The target is a putative tail fiber assembly protein, of the kind that helps bacteriophages build their tail fibers. The site on it considered here sets a mixed chemical problem. A helix presents the greasy side chains of M54 and F55 beside charged and polar neighbors, while nearby loops and strands add a proline, two threonines, a lysine and several acids. A binder must cover the hydrophobic part without leaving the polar groups badly matched. Structures and outcomes alike were computed, each sequence change being judged by how a structure prediction model rated the interface; nothing was measured.

Target sequence: MEIITAKNVIAYTNQPDALDMEVAFDHLPGQFVTFTARKDDSAEHGRELYVRAMFGEFGEIRTQAQPEYLPSEAEQQRKLDALQAEATLHIAPLQDAKELKLATPQELDKLEALQRYRIALMRLPQSEGWPSSVTWPEMPQ

Starting binder, a 66-residue minibinder: SREELEREYRNVKAMMRMTKERYFRKLRRMREEGASEEELERLEEINLDQALALFARMIELEALLA

The two are predicted to dock like this:
């Protein structure tokens, strides 16, 4: 297949190595099809389109904000579960140290911070923004 | 400041134009001299890397100035 031309080249913010465009190929006369060309595209014609577009052959490259991605509840639940497991791993030895009366004041402070963090995580599924717009708390250091 | 970002944006756009012009001049010369396909691909790779770096900064500046 041969590239005849392209038009309407778009780059999304933070993805300069990929360009969306409309391409006319010789095996599809009279049609423009949507195509994503990448700098390191596996297909030779994808790399060719990227280079030609980047050097201005298909007109000015328009920049757009990436369309809003709304993560699924399953994706957000997996992230939540991972963060809760990580916090639990850090809490366990600090809790042991506290129970054995071996914890330093700094260890007790960190334990409390991690416990508060894990509680905040537990409450995220009940928050107003769940699952689409979640404010993730920062894990205490 | 916004004035500094606008100046940088204009400079990056000018550098993009110059990179494109240098690439096409050198490409034309190398083809006239009978350069191999491998040599032409190397020229393209080098200039694309430069253009991509400038383009990345340009779209970052567009977002900051929006």
């Amino acid at each position: 297949m041969e590239i005849i031309t392209a038009k309407n080249v778009i780059a999304y913010t933070n993805q300069p190595d990929a360009l969306d465009m409309e391409v006319a190929f010789d095996h599809l006369p009279g049609q423009f099809v949507t195509f994503t060309a990448r700098k390191d595209d596996s297909a030779e014609h994808g790399r060719e389109l990227y280079v030609r577009a980047m050097f201005g052959e298909f007109g000015e490259i328009r920049t757009q904000a990436q369309p809003e991605y709304l993560p699924s509840e399953a994706e957000q639940q997996r992230k939540l579960d991972a963060l809760q497991a990580e916090a639990t791993l850090h809490i366990a030895p600090l809790q042991d140290a506290k129970e054995l009366k071996l914890a330093t004041p700094q260890e007790l402070d960190k334990l409390e911070a991690l416990q508060r963090y894990r509680i905040a995580l537990m409450r995220l599924p009940q928050s107003e923004g769940w699952p689409s717009s979640v404010t993730w708390p920062e894990m205490p250091q | 400041s916004r004035e500094e970002l606008e100046r940088e944006y204009r400079n990056v756009k000018a550098m993009m134009r110059m990179t494109k012009e240098r690439y096409f001049r050198k490409l034309r010369r190398m083809r006239e001299e009978g350069a191999s396909e491998e040599e032409l691909e190397r020229l393209e790779e080098i200039n694309l890397d430069q253009a991509l770096a400038l383009f990345a900064r340009m779209i970052e500046l567009e977002a900051l100035l929006a």

The starting binder used two helices. From helix 1, K20, Y23 and F24 lay against the target's F55. From helix 2, L48, L52, F55, A56 and I59 covered a strip running from the target's V51 and M54 to P16 and T63. D49 formed a salt bridge with the target's K39, and E62 hydrogen-bonded to its T63.

The first variant combined K20->Q on helix 1 with N47->S and A56->F on helix 2. It would seem, by prediction, that the three mutations together left affinity for the target higher, and they were carried forward. K20 had only rested against the target's F55; Q20 kept that contact and added a hydrogen bond to the backbone of M54. S47 now touched F55, and F56 covered P16 as A56 had. The salt bridge from D49 to K39 disappeared, while K13 gained one with the target's E60. The new polar and aromatic contacts plausibly outweighed that loss, but the mutations were not separated.

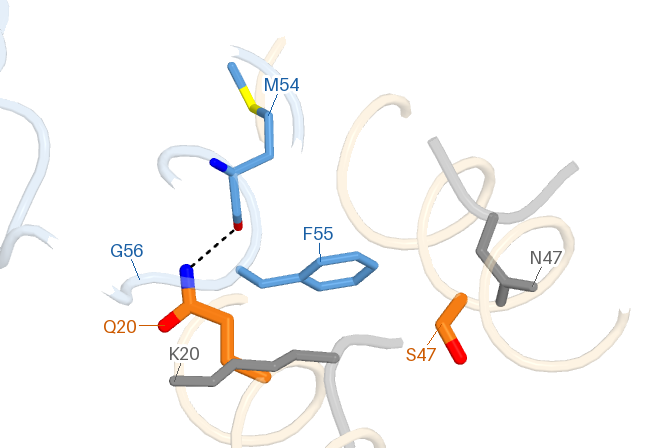
The mutations K20->Q and N47->S beside the target's M54, F55 and G56, with the old side chains gray, the new ones orange and the target's residues blue. Only one of the repeated predictions is pictured each time, with dashes for its possible hydrogen bonds; the discussion ignores those that don't recur across predictions.

The next variant carried Q20->N alone. Against the working design, it was predicted to lose heavily on affinity, and Q20 was kept. Glutamine at this position reached the backbone of M54 and lay over F55. With asparagine, the model no longer placed the binder with any certainty, so no replacement contacts can be read. Asparagine has the same amide on a shorter side chain, which may have been too short to serve both neighbors.

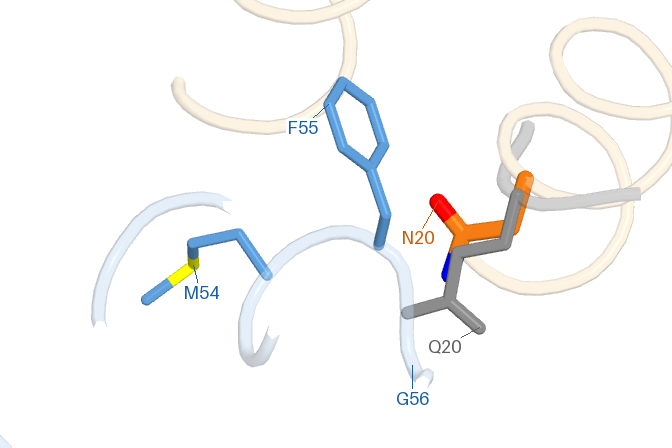
The mutation Q20->N, laid onto the earlier design's pose, near the target's M54, F55 and G56.

A third variant joined Y23->K on helix 1 to A51->M and M58->I on helix 2. The predicted effect of this set on binding was negative, and the working design stood. Y23 had lain against the target's F55; K23 made no lasting contact. M51 did reach M54 and F55, where A51 had made only a marginal contact, and I58 added nothing. F24 and L48 also lost their hold on F55. Trading an aromatic ring for a flexible charged chain beside a phenylalanine is a likely contributor, though the set cannot assign blame.

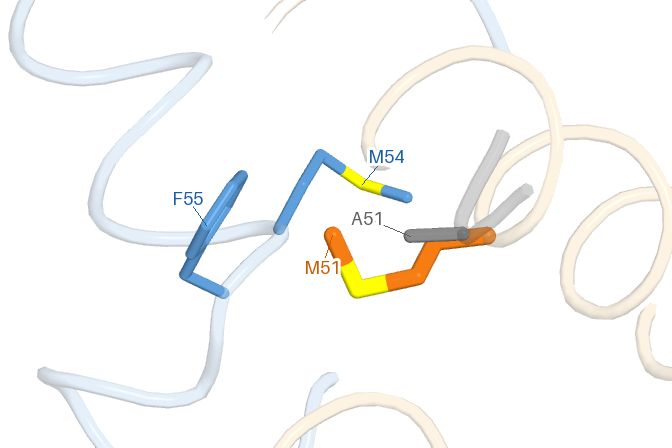
The mutation A51->M facing the target's M54 and F55.

Position 51 was then changed by itself, A51->V. This mutation appeared, in the model, to improve binding to the target, and it was carried forward. Where A51 had scarcely met M54, V51 lay against both M54 and F55 of the target. The binder's F55 gave up its contact with P16 in the same model. The likely reason for the gain is that valine offers more hydrophobic surface than alanine to a hydrophobic patch.

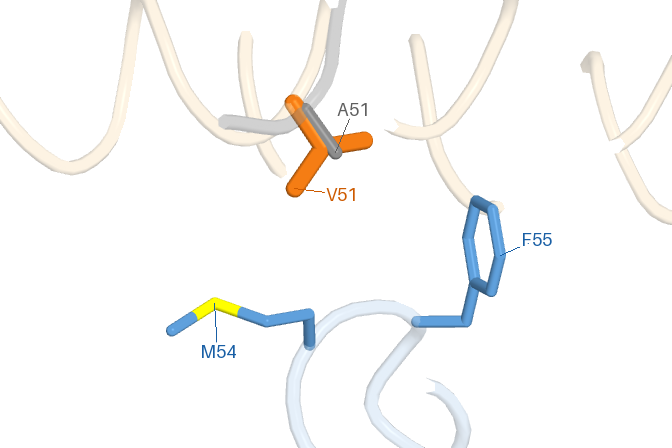
The mutation A51->V against the target's M54 and F55.

L52, one helical turn before residue 56, was replaced in the variant L52->F. It would seem that this mutation left predicted affinity for the target lower, and leucine was retained. L52 had touched the target's K39, Y50 and M54; F52 kept only M54. The binder's F55 regained P16, without rescuing the result. The larger, rigid ring probably suited this space less well than leucine.

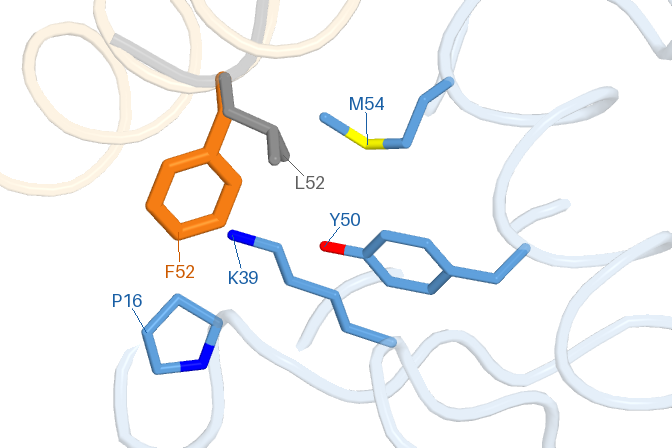
The mutation L52->F among the target's P16, K39, Y50 and M54.

Another variant brought together M16->T, S47->V and I59->S. Against the working design, it was predicted to lose by a wide margin on affinity, and none of the three was kept. I59 had covered the target's T13 and T63, S47 had touched F55, and M16 had lain at the edge of M54. The model gave no trustworthy arrangement for the variant. Replacing isoleucine with small, polar serine would remove hydrophobic surface, a plausible but unisolated cause.

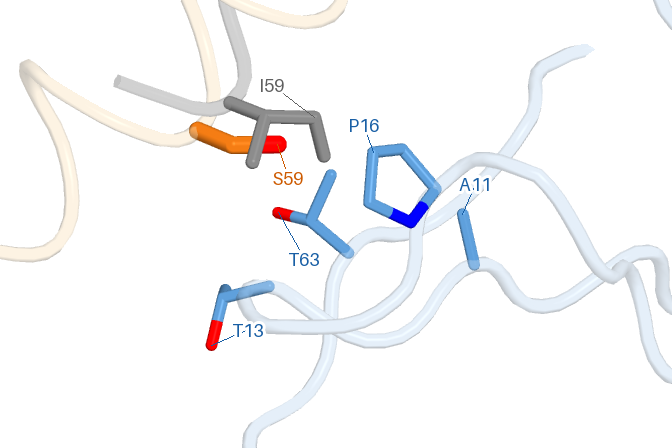
The mutation I59->S near the target's A11, T13, P16 and T63.

The binder's F55 was tested alone as F55->K. The predicted effect on binding was strongly negative, and phenylalanine stayed. This ring had sat among the target's A11, M54 and I61, all hydrophobic. With lysine, the model lost confidence in the whole complex, leaving no contacts to compare. A positive charge is poorly suited to such surroundings, which probably explains the size of the loss.

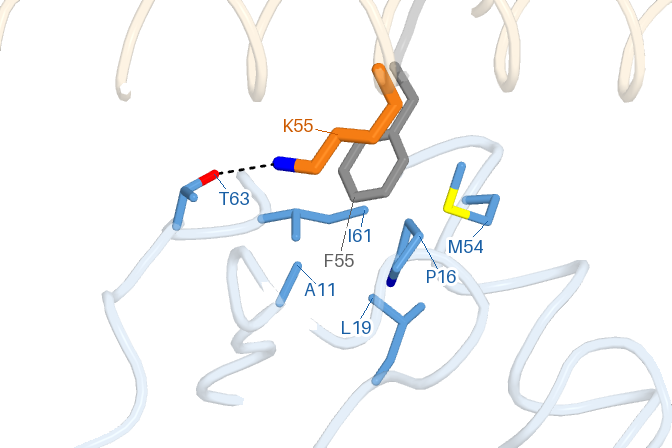
The mutation F55->K surrounded by the target's A11, P16, L19, M54, I61 and T63.

Near the end of helix 2, the variant E62->L changed a charged residue to an aliphatic one. The mutation appeared, by prediction, to improve binding to the target, and it joined the working design. E62 had hydrogen-bonded to T63 and lain against it. L62 gave up that bond but touched both T13 and T63. Here, hydrophobic coverage seems to have been worth more than one polar contact at the edge.

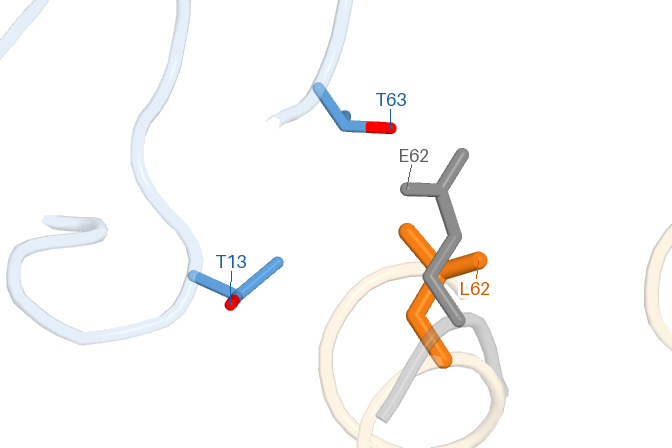
The mutation E62->L beside the target's T13 and T63.

The following variant paired Q20->L with I59->E. It would seem that the pair left predicted affinity for the target far lower, and both original residues were kept. Q20 had supplied the hydrogen bond to M54's backbone and contact with F55; I59 had lain against T13 and P16. No dependable pose emerged. Leucine cannot make the side-chain hydrogen bond, and glutamate puts charge where isoleucine had offered hydrophobic surface; either could have contributed.

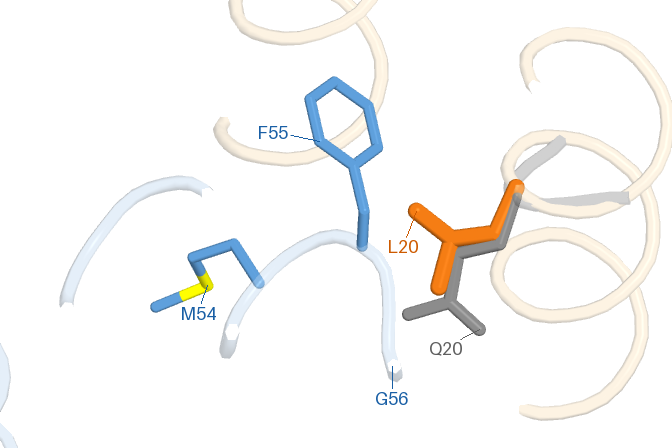
The mutation Q20->L, laid onto the earlier design's pose, near the target's M54, F55 and G56.

E3->A, L52->E and L62->E came together in the next variant. Against the working design, it was predicted to lose badly on affinity, and it was set aside. Residue 3 touched nothing on the target in either form. E52 kept the contacts of L52 with K39, Y50 and M54, and even added a salt bridge to K39 and a hydrogen bond to Y50. E62 returned to bonding with T63 but no longer touched T13. The contacts alone do not account for so large a drop; the cost of placing charge near M54 may be part of it.

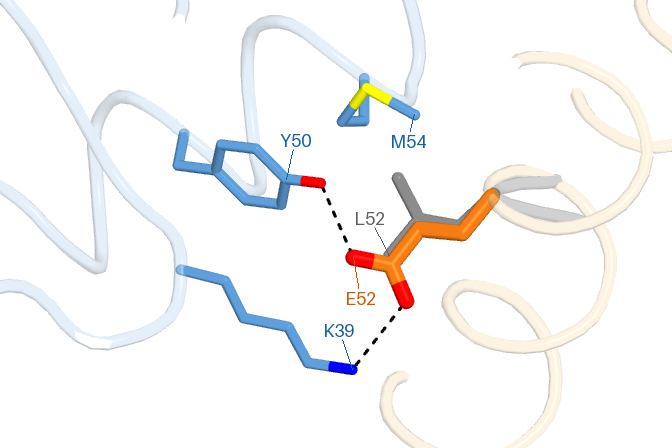
The mutation L52->E near the target's K39, Y50 and M54, with the old binder laid onto the new pose.

A variant with Q20->K and S47->Y followed. The predicted effect of the pair on binding was negative, and neither was adopted. K20 preserved both the hydrogen bond to M54's backbone and the contact with F55, and Y47 still touched F55 as S47 had. However, L48 and V51 of the binder both lost M54. The much bulkier tyrosine may have disturbed its neighbors, though the lysine was not tested separately.

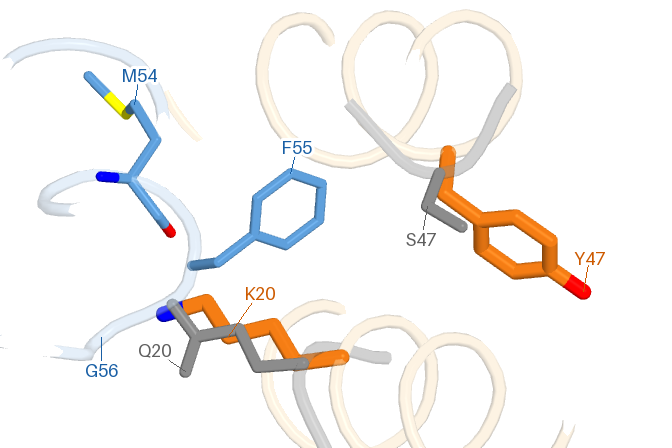
The mutations Q20->K and S47->Y around the target's M54, F55 and G56.

Two helix 1 residues changed in the variant Q20->Y, F24->M. Together they appeared, in the model, to impair binding to the target severely, and the working design was unchanged. Y20 still lay against F55 but lost the hydrogen bond to M54's backbone. M24 made no lasting contact where F24 had covered F55, and E44 and I59 also lost contacts. The missing hydrogen bond and the missing aromatic contact are both reasonable explanations.

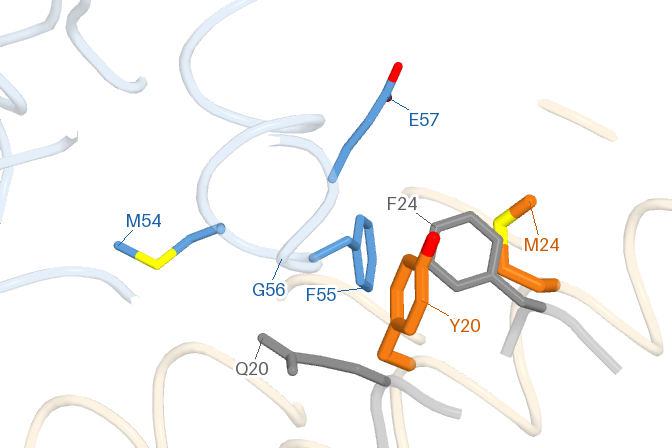
The mutations Q20->Y and F24->M near the target's M54, F55, G56 and E57.

On helix 2, E44->R was combined with F56->Y. It would seem that this pair left predicted affinity for the target higher, and both mutations were carried forward. E44 had lain against the target's V51 and F55, close to its acidic E48. R44 kept those contacts and formed a salt bridge with E48. Y56 still covered P16, as F56 had, and added hydrogen bonds to D17 and K39. Better-matched charge and an added hydroxyl offer a simple rationale, but their shares are unknown.

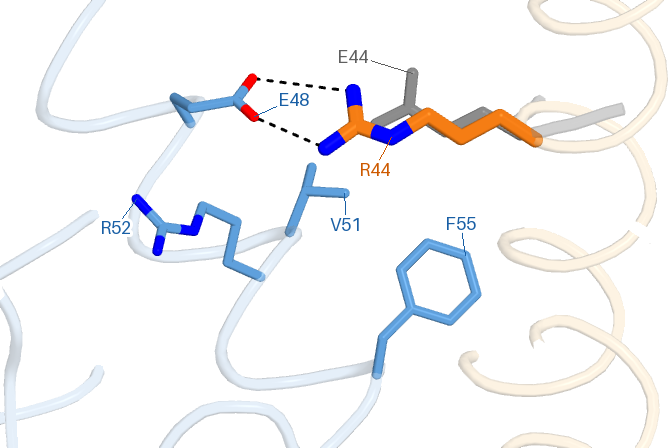
The mutation E44->R facing the target's E48, V51, R52 and F55.

Q20->E, L52->I and L62->V formed the next set. Against the working design, this variant was predicted to lose heavily on affinity, and all three positions reverted. E20 touched F55 but made no hydrogen bond to M54's backbone. I52 only grazed K39 and Y50, where L52 had rested firmly on Y50 and M54. V62 touched T13, T63, Q64 and A65, more residues than L62 had. The salt bridge from R44 to E48 also vanished. The weaker contacts at 20 and 52 fit the loss better than anything seen at 62.

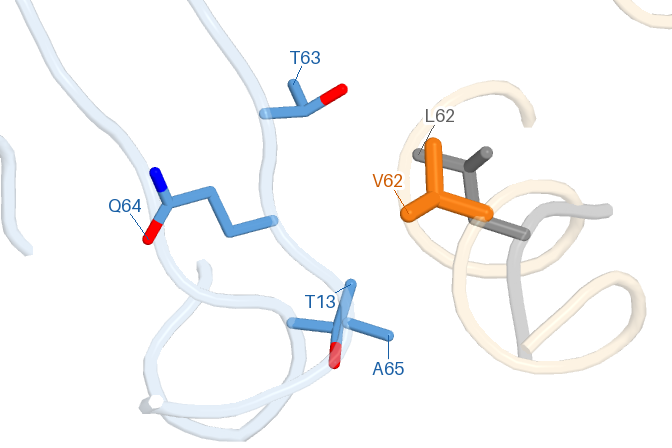
The mutation L62->V beside the target's T13, T63, Q64 and A65.

L52->F was then tried again, now alongside R44 and Y56. The predicted effect on binding was once more negative, and L52 remained. This time F52 touched K39, Y50 and M54, one residue more than L52 did, but Y56 lost its hydrogen bond to K39. As before, the ring's bulk seems the likeliest problem, since phenylalanine fared worse whether it lost contacts or kept them.

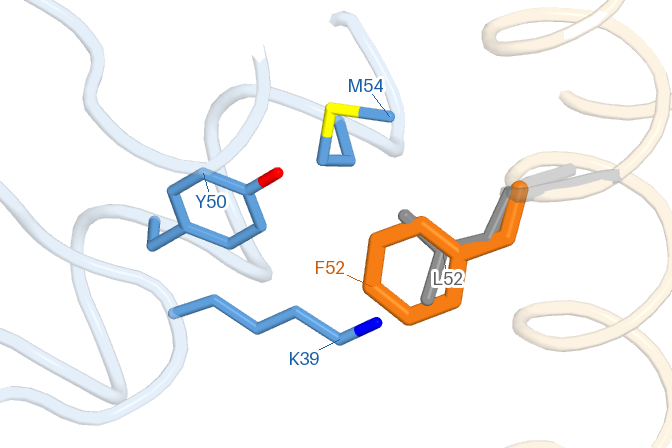
The mutation L52->F, in the later working design, near the target's K39, Y50 and M54.

Another variant carried Y23->F, L52->M and Y56->R. The set appeared, by prediction, to impair binding to the target greatly, and it was not adopted. F23 kept the contact with the target's F55, and M52 touched K39 as well as Y50 and M54. R56 formed a salt bridge with D17 but lost both P16 and the hydrogen bond to K39. Arginine's positive charge is a poor match for that lysine, which may have contributed.

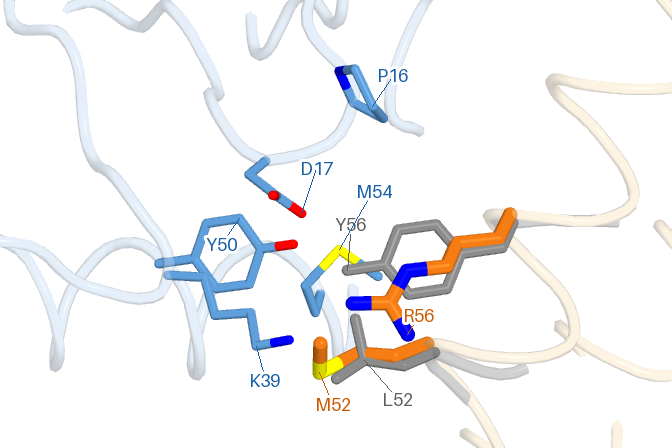
The mutations L52->M and Y56->R among the target's P16, D17, K39, Y50 and M54.

Q20->L was next examined without a companion. It would seem that this mutation left predicted affinity for the target lower, and glutamine was kept. L20 still lay against F55, but the hydrogen bond to M54's backbone was gone, as were F24's contact with E57 and V51's with F55. Leucine's inability to hydrogen-bond through its side chain is the simplest explanation.

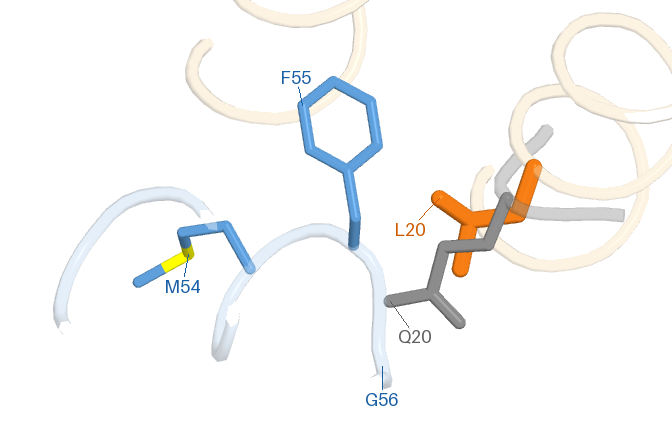
The mutation Q20->L near the target's M54, F55 and G56.

The variant K13->R, I59->V made two conservative changes. Against the working design, it was predicted to tie on affinity, so the working design was left as it was. R13 kept the salt bridge with E60, and V59 kept the contacts with T13 and P16. R44 lost its salt bridge with E48, with no visible penalty overall. Preserved charge at 13 and aliphatic character at 59 probably explain the similar result.

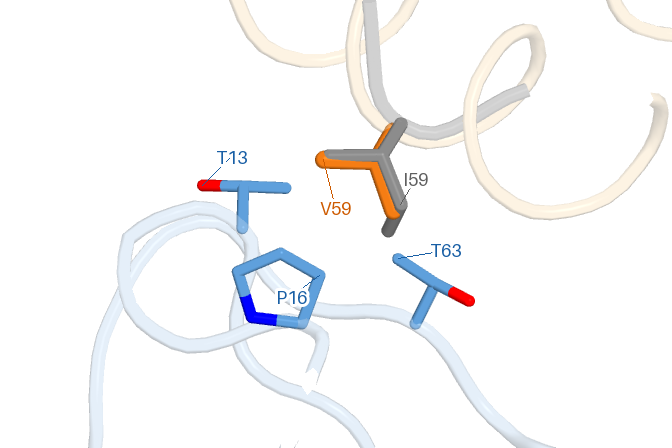
The mutation I59->V beside the target's T13, P16 and T63.

The best design overall was therefore the one that had stood since E44->R and F56->Y were adopted. It differs from the starting binder by K20->Q, E44->R, N47->S, A51->V, A56->Y and E62->L, and was predicted to bind far better.

Best binder: SREELEREYRNVKAMMRMTQERYFRKLRRMREEGASEEELERLREISLDQVLALFYRMIELLALLA

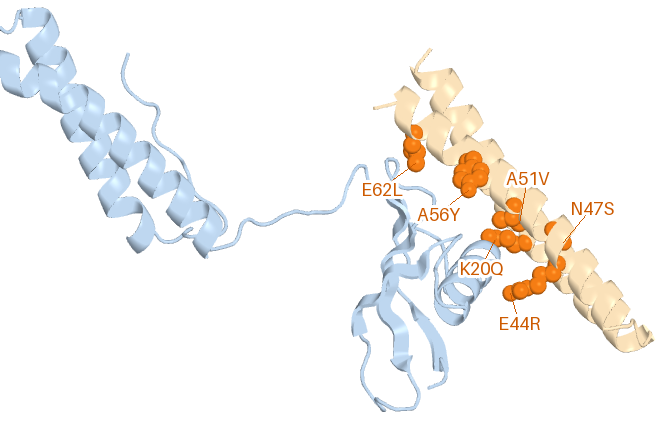
The whole complex of the best design, with the target pale blue, the binder pale orange and the side chains that differ from the start shown as orange spheres.

What this target wants, so far as the predictions show, is a hydrophobic ridge on helix 2 with selected polar contacts around it. The binder's F55 is central: it sits among A11, P16, M54 and I61, and lysine there was heavily disfavored. Position 51 favors valine over alanine, for contact with the target's M54 and F55. Position 52 favors leucine; phenylalanine was worse in two backgrounds, while glutamate, isoleucine and methionine appeared only in losing combinations. Position 59 seems to need an aliphatic side chain, with valine apparently as good as isoleucine, and serine and glutamate best avoided, though both were tested in company. At 62, leucine was favored over glutamate.

The polar positions are more exacting. Position 20 favors glutamine, which joins a hydrogen bond to M54's backbone with contact to F55. Asparagine and leucine each fell short alone, and lysine, glutamate and tyrosine did so in combinations. At 56, an aromatic residue covers P16, and tyrosine can also bond to D17 and K39; arginine looked unpromising. Arginine at 44 suits the acidic E48, and a positive charge at 13 suits E60, although the benefit of each was never isolated. Aromatic residues at 23 and 24 keep hold of the target's F55, and the predictions give reason to be wary of lysine at 23 or methionine at 24. Above all, they favor keeping charge out of the hydrophobic center and placing it where the target offers an opposite partner.